The target was an acyl carrier protein from Propionibacteriales.

Target sequence: MTGNSRQLIALLRAVARLALPAADQEAYLAGIGVGDLADELALDLEDAPQLGVQLGLTQAELDLLTTIDQHLEQMSGPGNEKLWRGPALHTDERWAEVRQLARQFLFLQGQ

Starting nanobody, numbered sequentially along the chain: QVQLVESGGGLVQPGRSLRLSCAASGYTGSFYYMAWYRQAPGKQRELVASIYLSGITIYADSVKGRFTISRDNGKNTVYLQMNSLKPEDTAVYYCNVKTEQYWGQGTQVTVSS

Here is the predicted structure of the unmutated complex.
Amino acid sequence: MTGNSRQLIALLRAVARLALPAADQEAYLAGIGVGDLADELALDLEDAPQLGVQLGLTQAELDLLTTIDQHLEQMSGPGNEKLWRGPALHTDERWAEVRQLARQFLFLQGQ
Amino acid sequence: QVQLVESGGGLVQPGRSLRLSCAASGYTGSFYYMAWYRQAPGKQRELVASIYLSGITIYADSVKGRFTISRDNGKNTVYLQMNSLKPEDTAVYYCNVKTEQYWGQGTQVTVSS
Repeated sequence: MTGNSRQLIALLRAVARLALPAADQEAYLAGIGVGDLADELALDLEDAPQLGVQLGLTQAELDLLTTIDQHLEQMSGPGNEKLWRGPALHTDERWAEVRQLARQFLFLQGQ
Repeated sequence: QVQLVESGGGLVQPGRSLRLSCAASGYTGSFYYMAWYRQAPGKQRELVASIYLSGITIYADSVKGRFTISRDNGKNTVYLQMNSLKPEDTAVYYCNVKTEQYWGQGTQVTVSS
């Protein structure tokens, strides 16, 4: 598998984690031994817009990655710690929005 | 390209404090995970403290209550406030970001009488 193929697969897996229903996201986090620390869903999306440029993704795909990154950044910081725990995955609209964007990215990739 | 530069190390007496800084350049987004590691001579590099984009922090047991990690969201800079320093804290301290193999050059901290 070439370096670009490995990078693309890793990117797709990272986006897929954000696209999962909340219960499956919690199962993933428990399965990797981090409890309900939702930060672990997003770590592999760091730098994703720049990686997408290197991989030659379409502008529509790049725009979605940039939008996901912007949402995650706006969800961060002091005062937002509870947003990054398991209950918020089920209840907070911002996680639903990230999930919808991630699913749209995967749909474009499937075409 | 991303560059990490540590600063703030030095020679201090036991019981004193130091504040380490790590500034990232060549990257315009926020890092999702930033950490401080240390390596003493003849030992493996070990995690000291980490901070997530969310603001959540994790500390090694040996530094809990004495060290505080923080970040400046606007500057991609991570800090390590080291209080009540002990000789066993002597090491080269490195900052790191998780998703890549980006490491700084390290800053020496020496705690001795």

All structures and binding outcomes here were computed rather than measured.

The Tyr27Thr/Ser30Glu form of the binder was predicted to grip the target less tightly than the starting design, which remained the template. In CDR1, Tyr27 had rested against target Asp47 and Gln50 and hydrogen-bonded to the Asp47 backbone, while Ser30 had hydrogen-bonded to target Glu73. The variant could not be placed reliably. Threonine may have been too short, or the new glutamate repelled by Glu73.

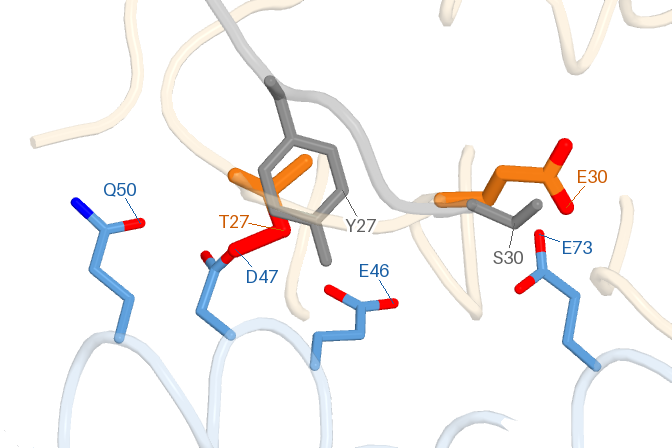
Tyr27Thr/Ser30Glu near target Glu46, Asp47, Gln50 and Glu73, with old side chains gray, new ones orange and target residues blue. Each close-up shows one of several predicted models, with close polar atoms joined by dashes; the text follows the consensus of the predictions, so the two can differ.

Predicted binding after Ser30Pro/Val97Ile improved, and this variant became the template. Pro30 traded the serine's hydrogen bond for packing against target Asp69 and Glu73, while Ile97 in CDR3 only grazed target Glu46, as valine had. The binder also lost Tyr27's bond to the Asp47 backbone and Phe31's packing on Glu46. Proline may have stiffened CDR1 without adding charge, though its effect was not isolated.

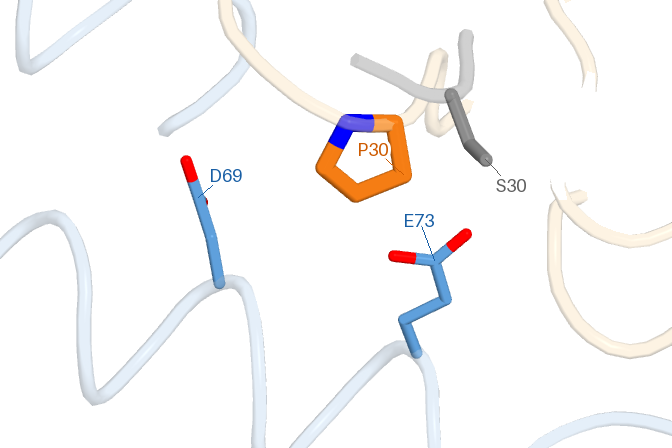
Ser30Pro beside target Asp69 and Glu73.

Introduced into the binder, Tyr32Asp/Ser54Ala gave a severely compromised predicted affinity. Tyr32 in CDR1 had nestled among target Ala42, Leu43, Leu45, Glu46 and Leu72, hydrogen-bonding to Asp69 and, through its backbone, to Glu46. Ser54 in CDR2 had bonded to target Asp39 and leaned on Trp84. No dependable complex emerged. Placing an acid in a partly hydrophobic site ringed by acids was probably costly, and alanine lacked the serine's hydroxyl.

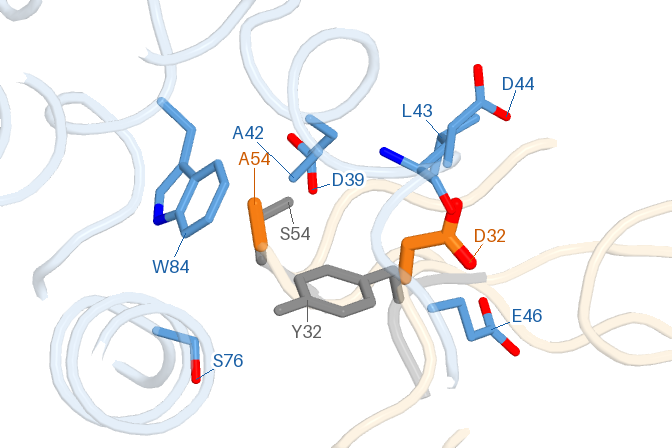
Tyr32Asp/Ser54Ala laid onto the template's pose, near target Asp39, Leu43, Glu46 and Trp84.

The Ile97Arg form was predicted to hold the target more tightly and was carried forward. Where isoleucine had only brushed target Glu46, arginine formed salt bridges with both Glu46 and Asp47. As the sole substitution, it earned the credit, most likely because its long, positively charged side chain could reach and complement this acidic loop.

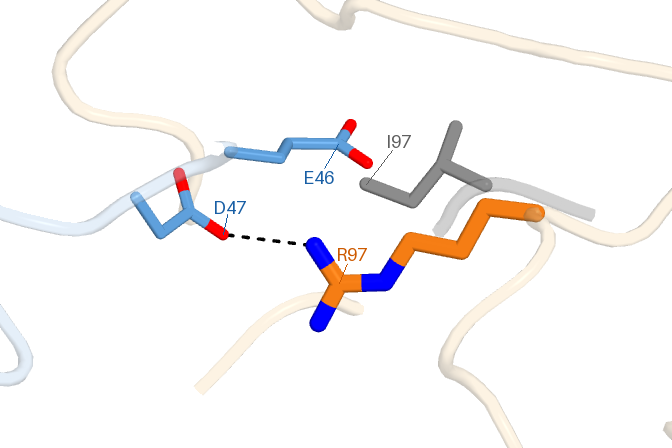
Ile97Arg with target Glu46 and Asp47.

Modelled binding after Arg97Val/Gln101Glu deteriorated sharply, so the template kept Arg97. Valine could not form the salt bridges to target Glu46 and Asp47, and the binder's position became uncertain. Gln101 in CDR3 had made no lasting contact, but glutamate there added negative charge to a binder facing an acidic surface, which may have compounded the loss.

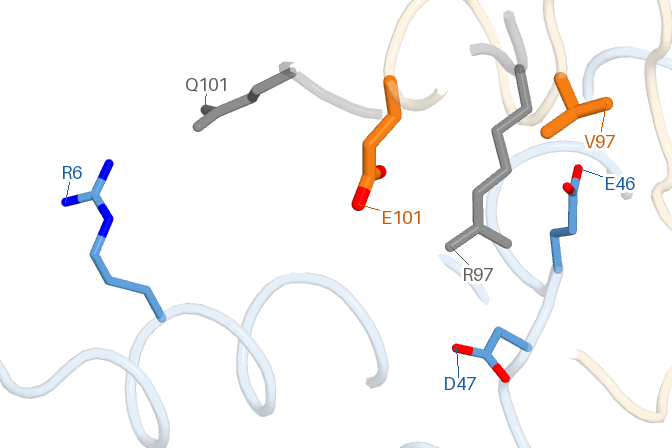
Arg97Val/Gln101Glu with target Arg6, Glu46 and Asp47.

Tyr27Phe/Tyr52Leu left the expected affinity badly compromised. In the current template, Tyr27 hydrogen-bonded to target Glu46 and touched Asp47. Tyr52 in CDR2 lay against target Leu37, Asp39, Glu40 and Leu43 and hydrogen-bonded to Glu40. The variant had no trustworthy placement. Both substitutions removed a hydroxyl that served an acidic partner, and leucine also gave up the flat ring, so either could have been responsible.

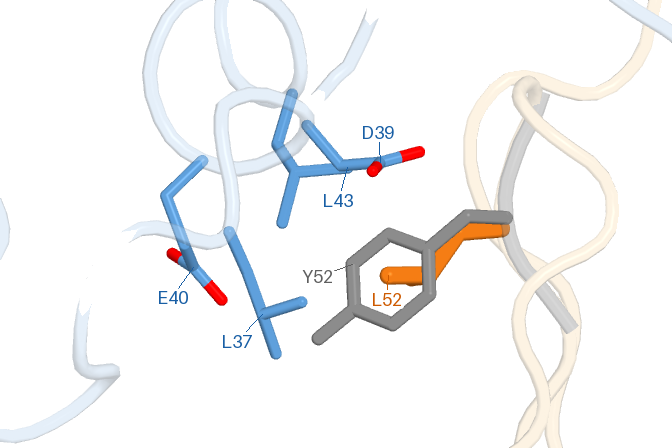
Tyr52Leu among target Leu37, Asp39, Glu40 and Leu43.

The Tyr32Phe/Ile56Asp form was predicted to grip far less tightly, with no well-defined binding mode. Phenylalanine kept the ring at position 32 but could not donate tyrosine's hydrogen bond to target Asp69. Ile56 in CDR2 had rested on target Leu37, a hydrophobic partner poorly suited to aspartate. The pair therefore did not establish how much the Tyr32 hydroxyl mattered alone.

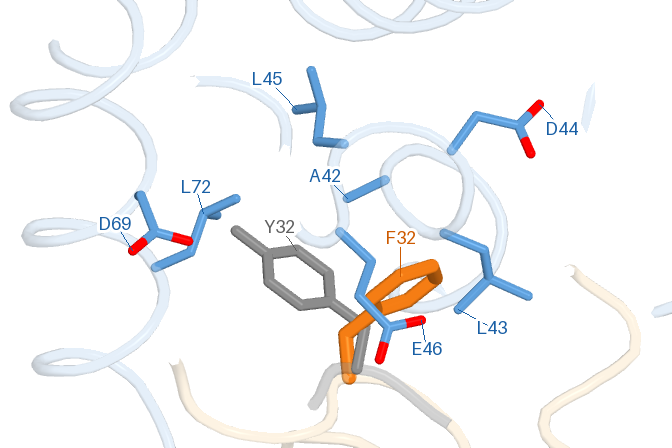
Tyr32Phe overlaid on the template's pose, near target Leu43, Glu46, Asp69 and Leu72.

Computed binding after Leu53Ile remained comparable, and the template kept leucine. Leu53 in CDR2 had packed against target Leu72 and Ser76. Isoleucine preserved those contacts, added Asp39 and Trp84, and made a main-chain hydrogen bond with Gly77. The extra contacts brought no clear gain, suggesting that either aliphatic shape filled this site adequately.

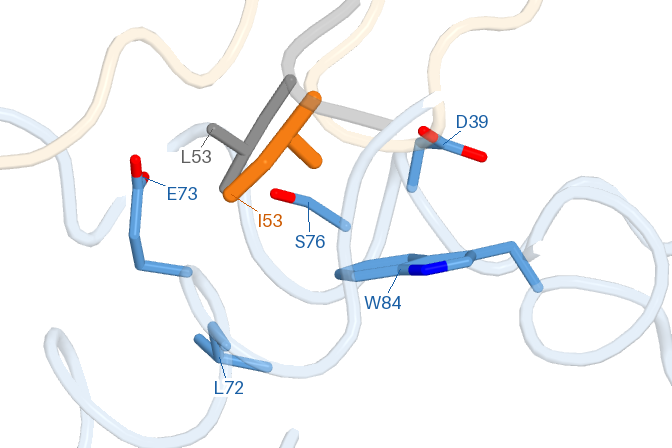
Leu53Ile among target Asp39, Leu72, Glu73, Ser76 and Trp84.

Introducing Tyr27Val/Leu53Gln greatly reduced the predicted affinity and left the docking unresolved. Valine could not reproduce Tyr27's hydrogen bond to target Glu46 and offered less surface to Asp47. Glutamine put a polar amide where leucine had met target Leu72, plausibly a poorer match than the tolerated isoleucine.

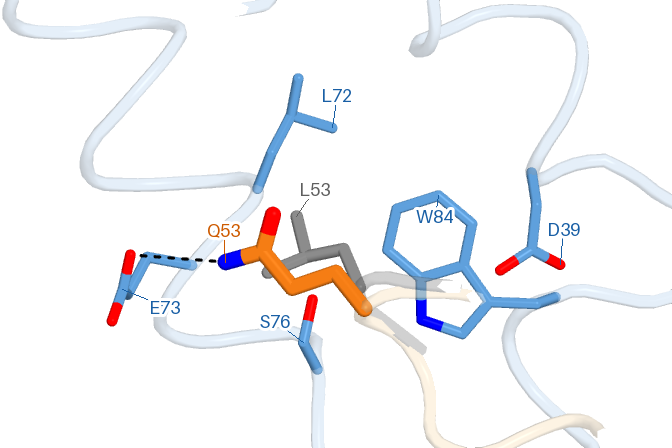
Leu53Gln near target Asp39, Leu72, Ser76 and Trp84.

The Tyr52Phe/Leu53Gly form was expected to hold the target much more weakly. Phenylalanine lacked the hydroxyl that had bonded to target Glu40, and glycine removed the side chain that had covered Leu72 and Ser76. Glycine may also have loosened CDR2, but without a credible model of the complex these effects could not be separated.

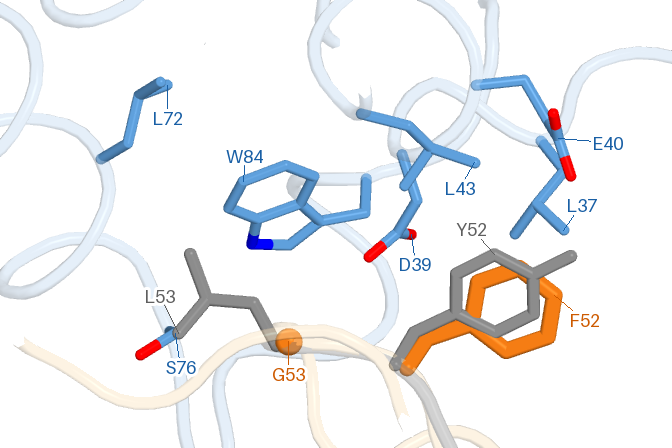
Tyr52Phe/Leu53Gly superimposed on the template's pose, near target Leu37, Glu40, Leu72 and Ser76.

Predicted binding after Tyr27Lys/Tyr32Val deteriorated steeply, and no reliable arrangement was found. Lysine might have suited Tyr27's acidic partners, target Glu46 and Asp47. Valine, however, was probably too small to span target Leu43, Leu45 and Leu72 as Tyr32 had, and it could not hydrogen-bond to Asp69. Any benefit from the lysine could have been masked.

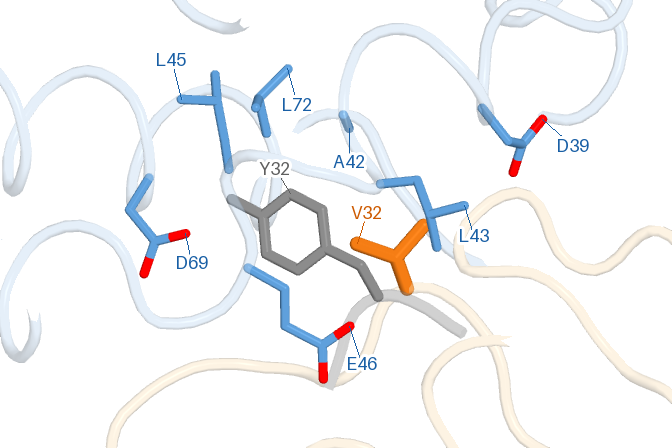
Tyr32Val near target Ala42, Leu43, Leu45, Asp69 and Leu72.

With Ser54Tyr/Ile58Asn, the modelled affinity was heavily compromised and the binder's orientation unclear. Ser54 had hydrogen-bonded to target Asp39 through both side chain and backbone, made a main-chain bond with Gly77, and touched Trp84. Tyrosine probably could not place its hydroxyl in the same close network. Ile58 in CDR2 had no persistent target contact, although an indirect effect on the loop remained possible.

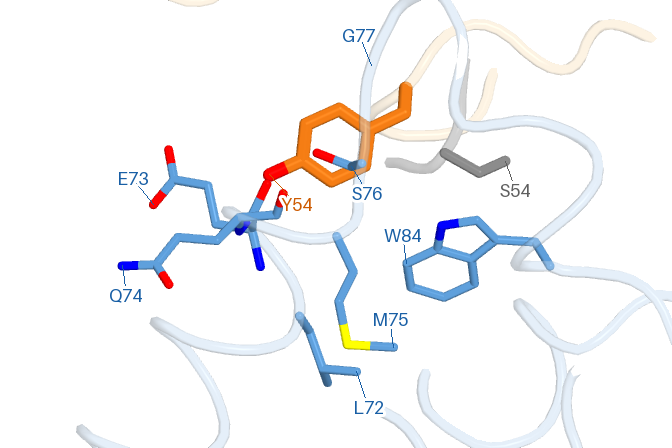
Ser54Tyr laid onto the template's pose, near target Ser76, Gly77 and Trp84.

The Tyr52Arg/Ser54Asn form was predicted to grip much less tightly and gave no convincing complex. Arginine offered a charge complementary to target Asp39 and Glu40, but sacrificed the ring that had lain on Leu37 and Leu43. Asparagine could still hydrogen-bond, though perhaps not with the geometry serine had used for Asp39.

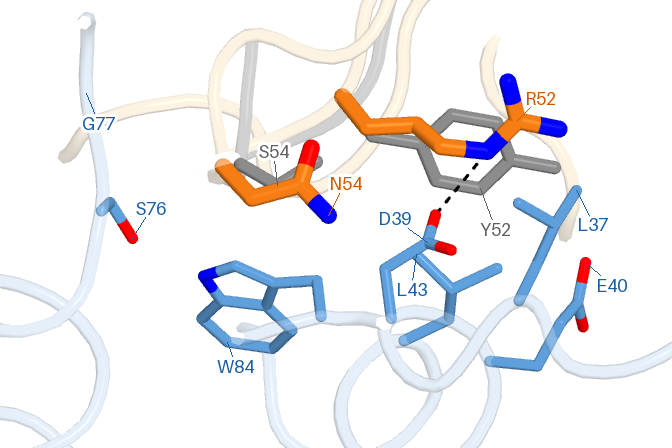
Tyr52Arg/Ser54Asn near target Leu37, Asp39, Glu40, Leu43 and Trp84.

Expected binding after Thr28Arg/Ser54Val worsened greatly, again without a dependable structure. Thr28 in CDR1 had only skimmed target Gln50, so little direct contact was at stake there. Valine removed the hydroxyl that had bonded to target Asp39, making position 54 the likelier cause, consistent with the alanine, tyrosine and asparagine variants.

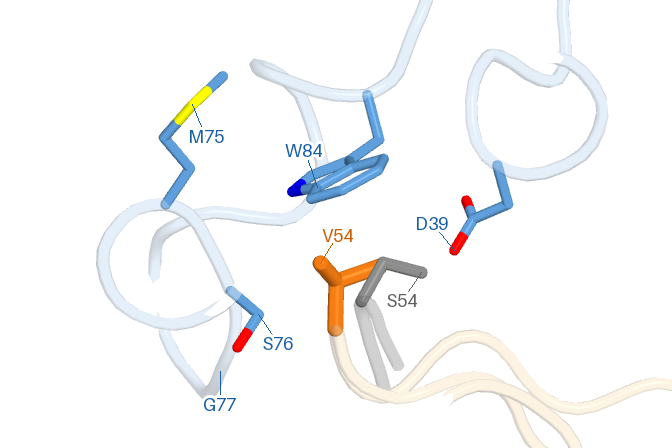
Ser54Val overlaid on the template's pose, near target Asp39, Gly77 and Trp84.

Tyr52Arg/Leu53Gly gave a far lower predicted affinity and an uncertain placement. Together, the substitutions removed the ring against target Leu37 and Leu43 and the aliphatic side chain against Leu72 and Ser76. The added positive charge apparently could not make up for that packing, despite the nearby acids.

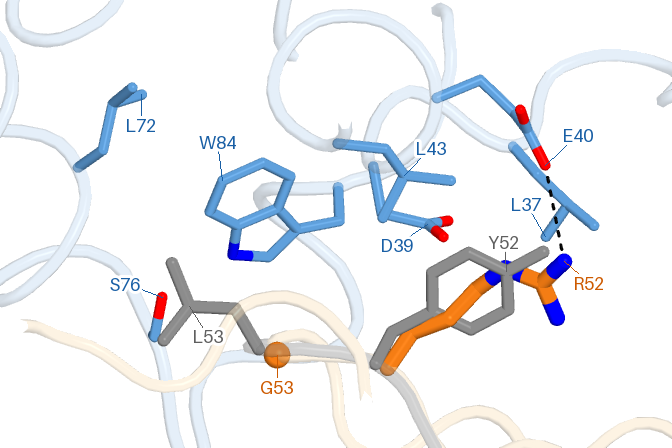
Tyr52Arg/Leu53Gly near target Leu37, Glu40, Leu43, Leu72 and Ser76.

The Phe31Met/Ile56Tyr form was predicted to grip the target far more tightly and became the template. In CDR1, Met31 settled against target Glu46, which phenylalanine had scarcely reached. Tyr56 packed on target Leu37, as isoleucine had. Meanwhile, the binder's Lys98 left target Leu43 and gained a salt bridge to Asp47 and a hydrogen bond to the Glu46 backbone. Flexible methionine may have allowed this closer fit, and tyrosine may have covered Leu37 better, but neither was tested alone.

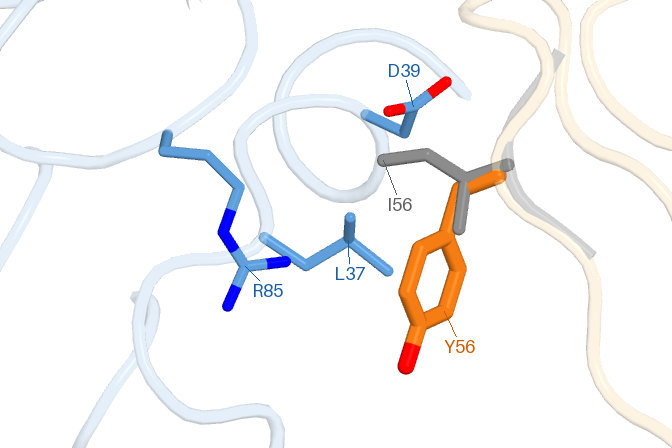
Ile56Tyr near target Leu37, Asp39 and Arg85.

That variant was the best overall, with a confidently modelled interface and much stronger predicted binding than the starting design. It carried Ser30Pro/Phe31Met/Ile56Tyr/Val97Arg.

Final sequence: QVQLVESGGGLVQPGRSLRLSCAASGYTGPMYYMAWYRQAPGKQRELVASIYLSGYTIYADSVKGRFTISRDNGKNTVYLQMNSLKPEDTAVYYCNRKTEQYWGQGTQVTVSS

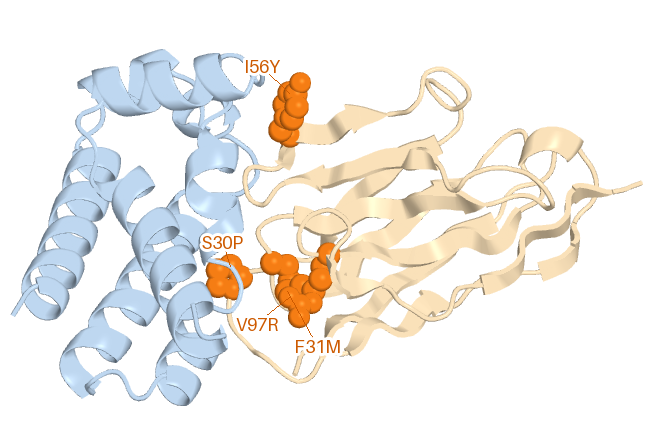
The final complex, with the target pale blue, the binder pale orange and side chains that differ from the start shown as orange spheres.

For this target, the predictions favored positive charge aimed at its Glu46 and Asp47, supplied by binder Arg97 and Lys98. They also favored tyrosines at binder positions 32 and 52, whose rings met the target's leucines while their hydroxyls reached Asp69 and Glu40. Binder position 53 suited leucine or isoleucine against target Leu72, and position 54 suited a small serine bonded to Asp39. Pro30, Met31 and a Tyr56 resting on target Leu37 completed the preferred interface, although each had arrived with another substitution.

The predictions disfavored adding acidic residues, stripping the side chain from position 53, and replacing Tyr32, Tyr52 or Ser54, even with close relatives. Variants lacking Tyr27 also fared poorly, though it was not among the final design's contacts. All these warnings came from paired substitutions, so they were less certain for any single position than the predicted gain from Arg97.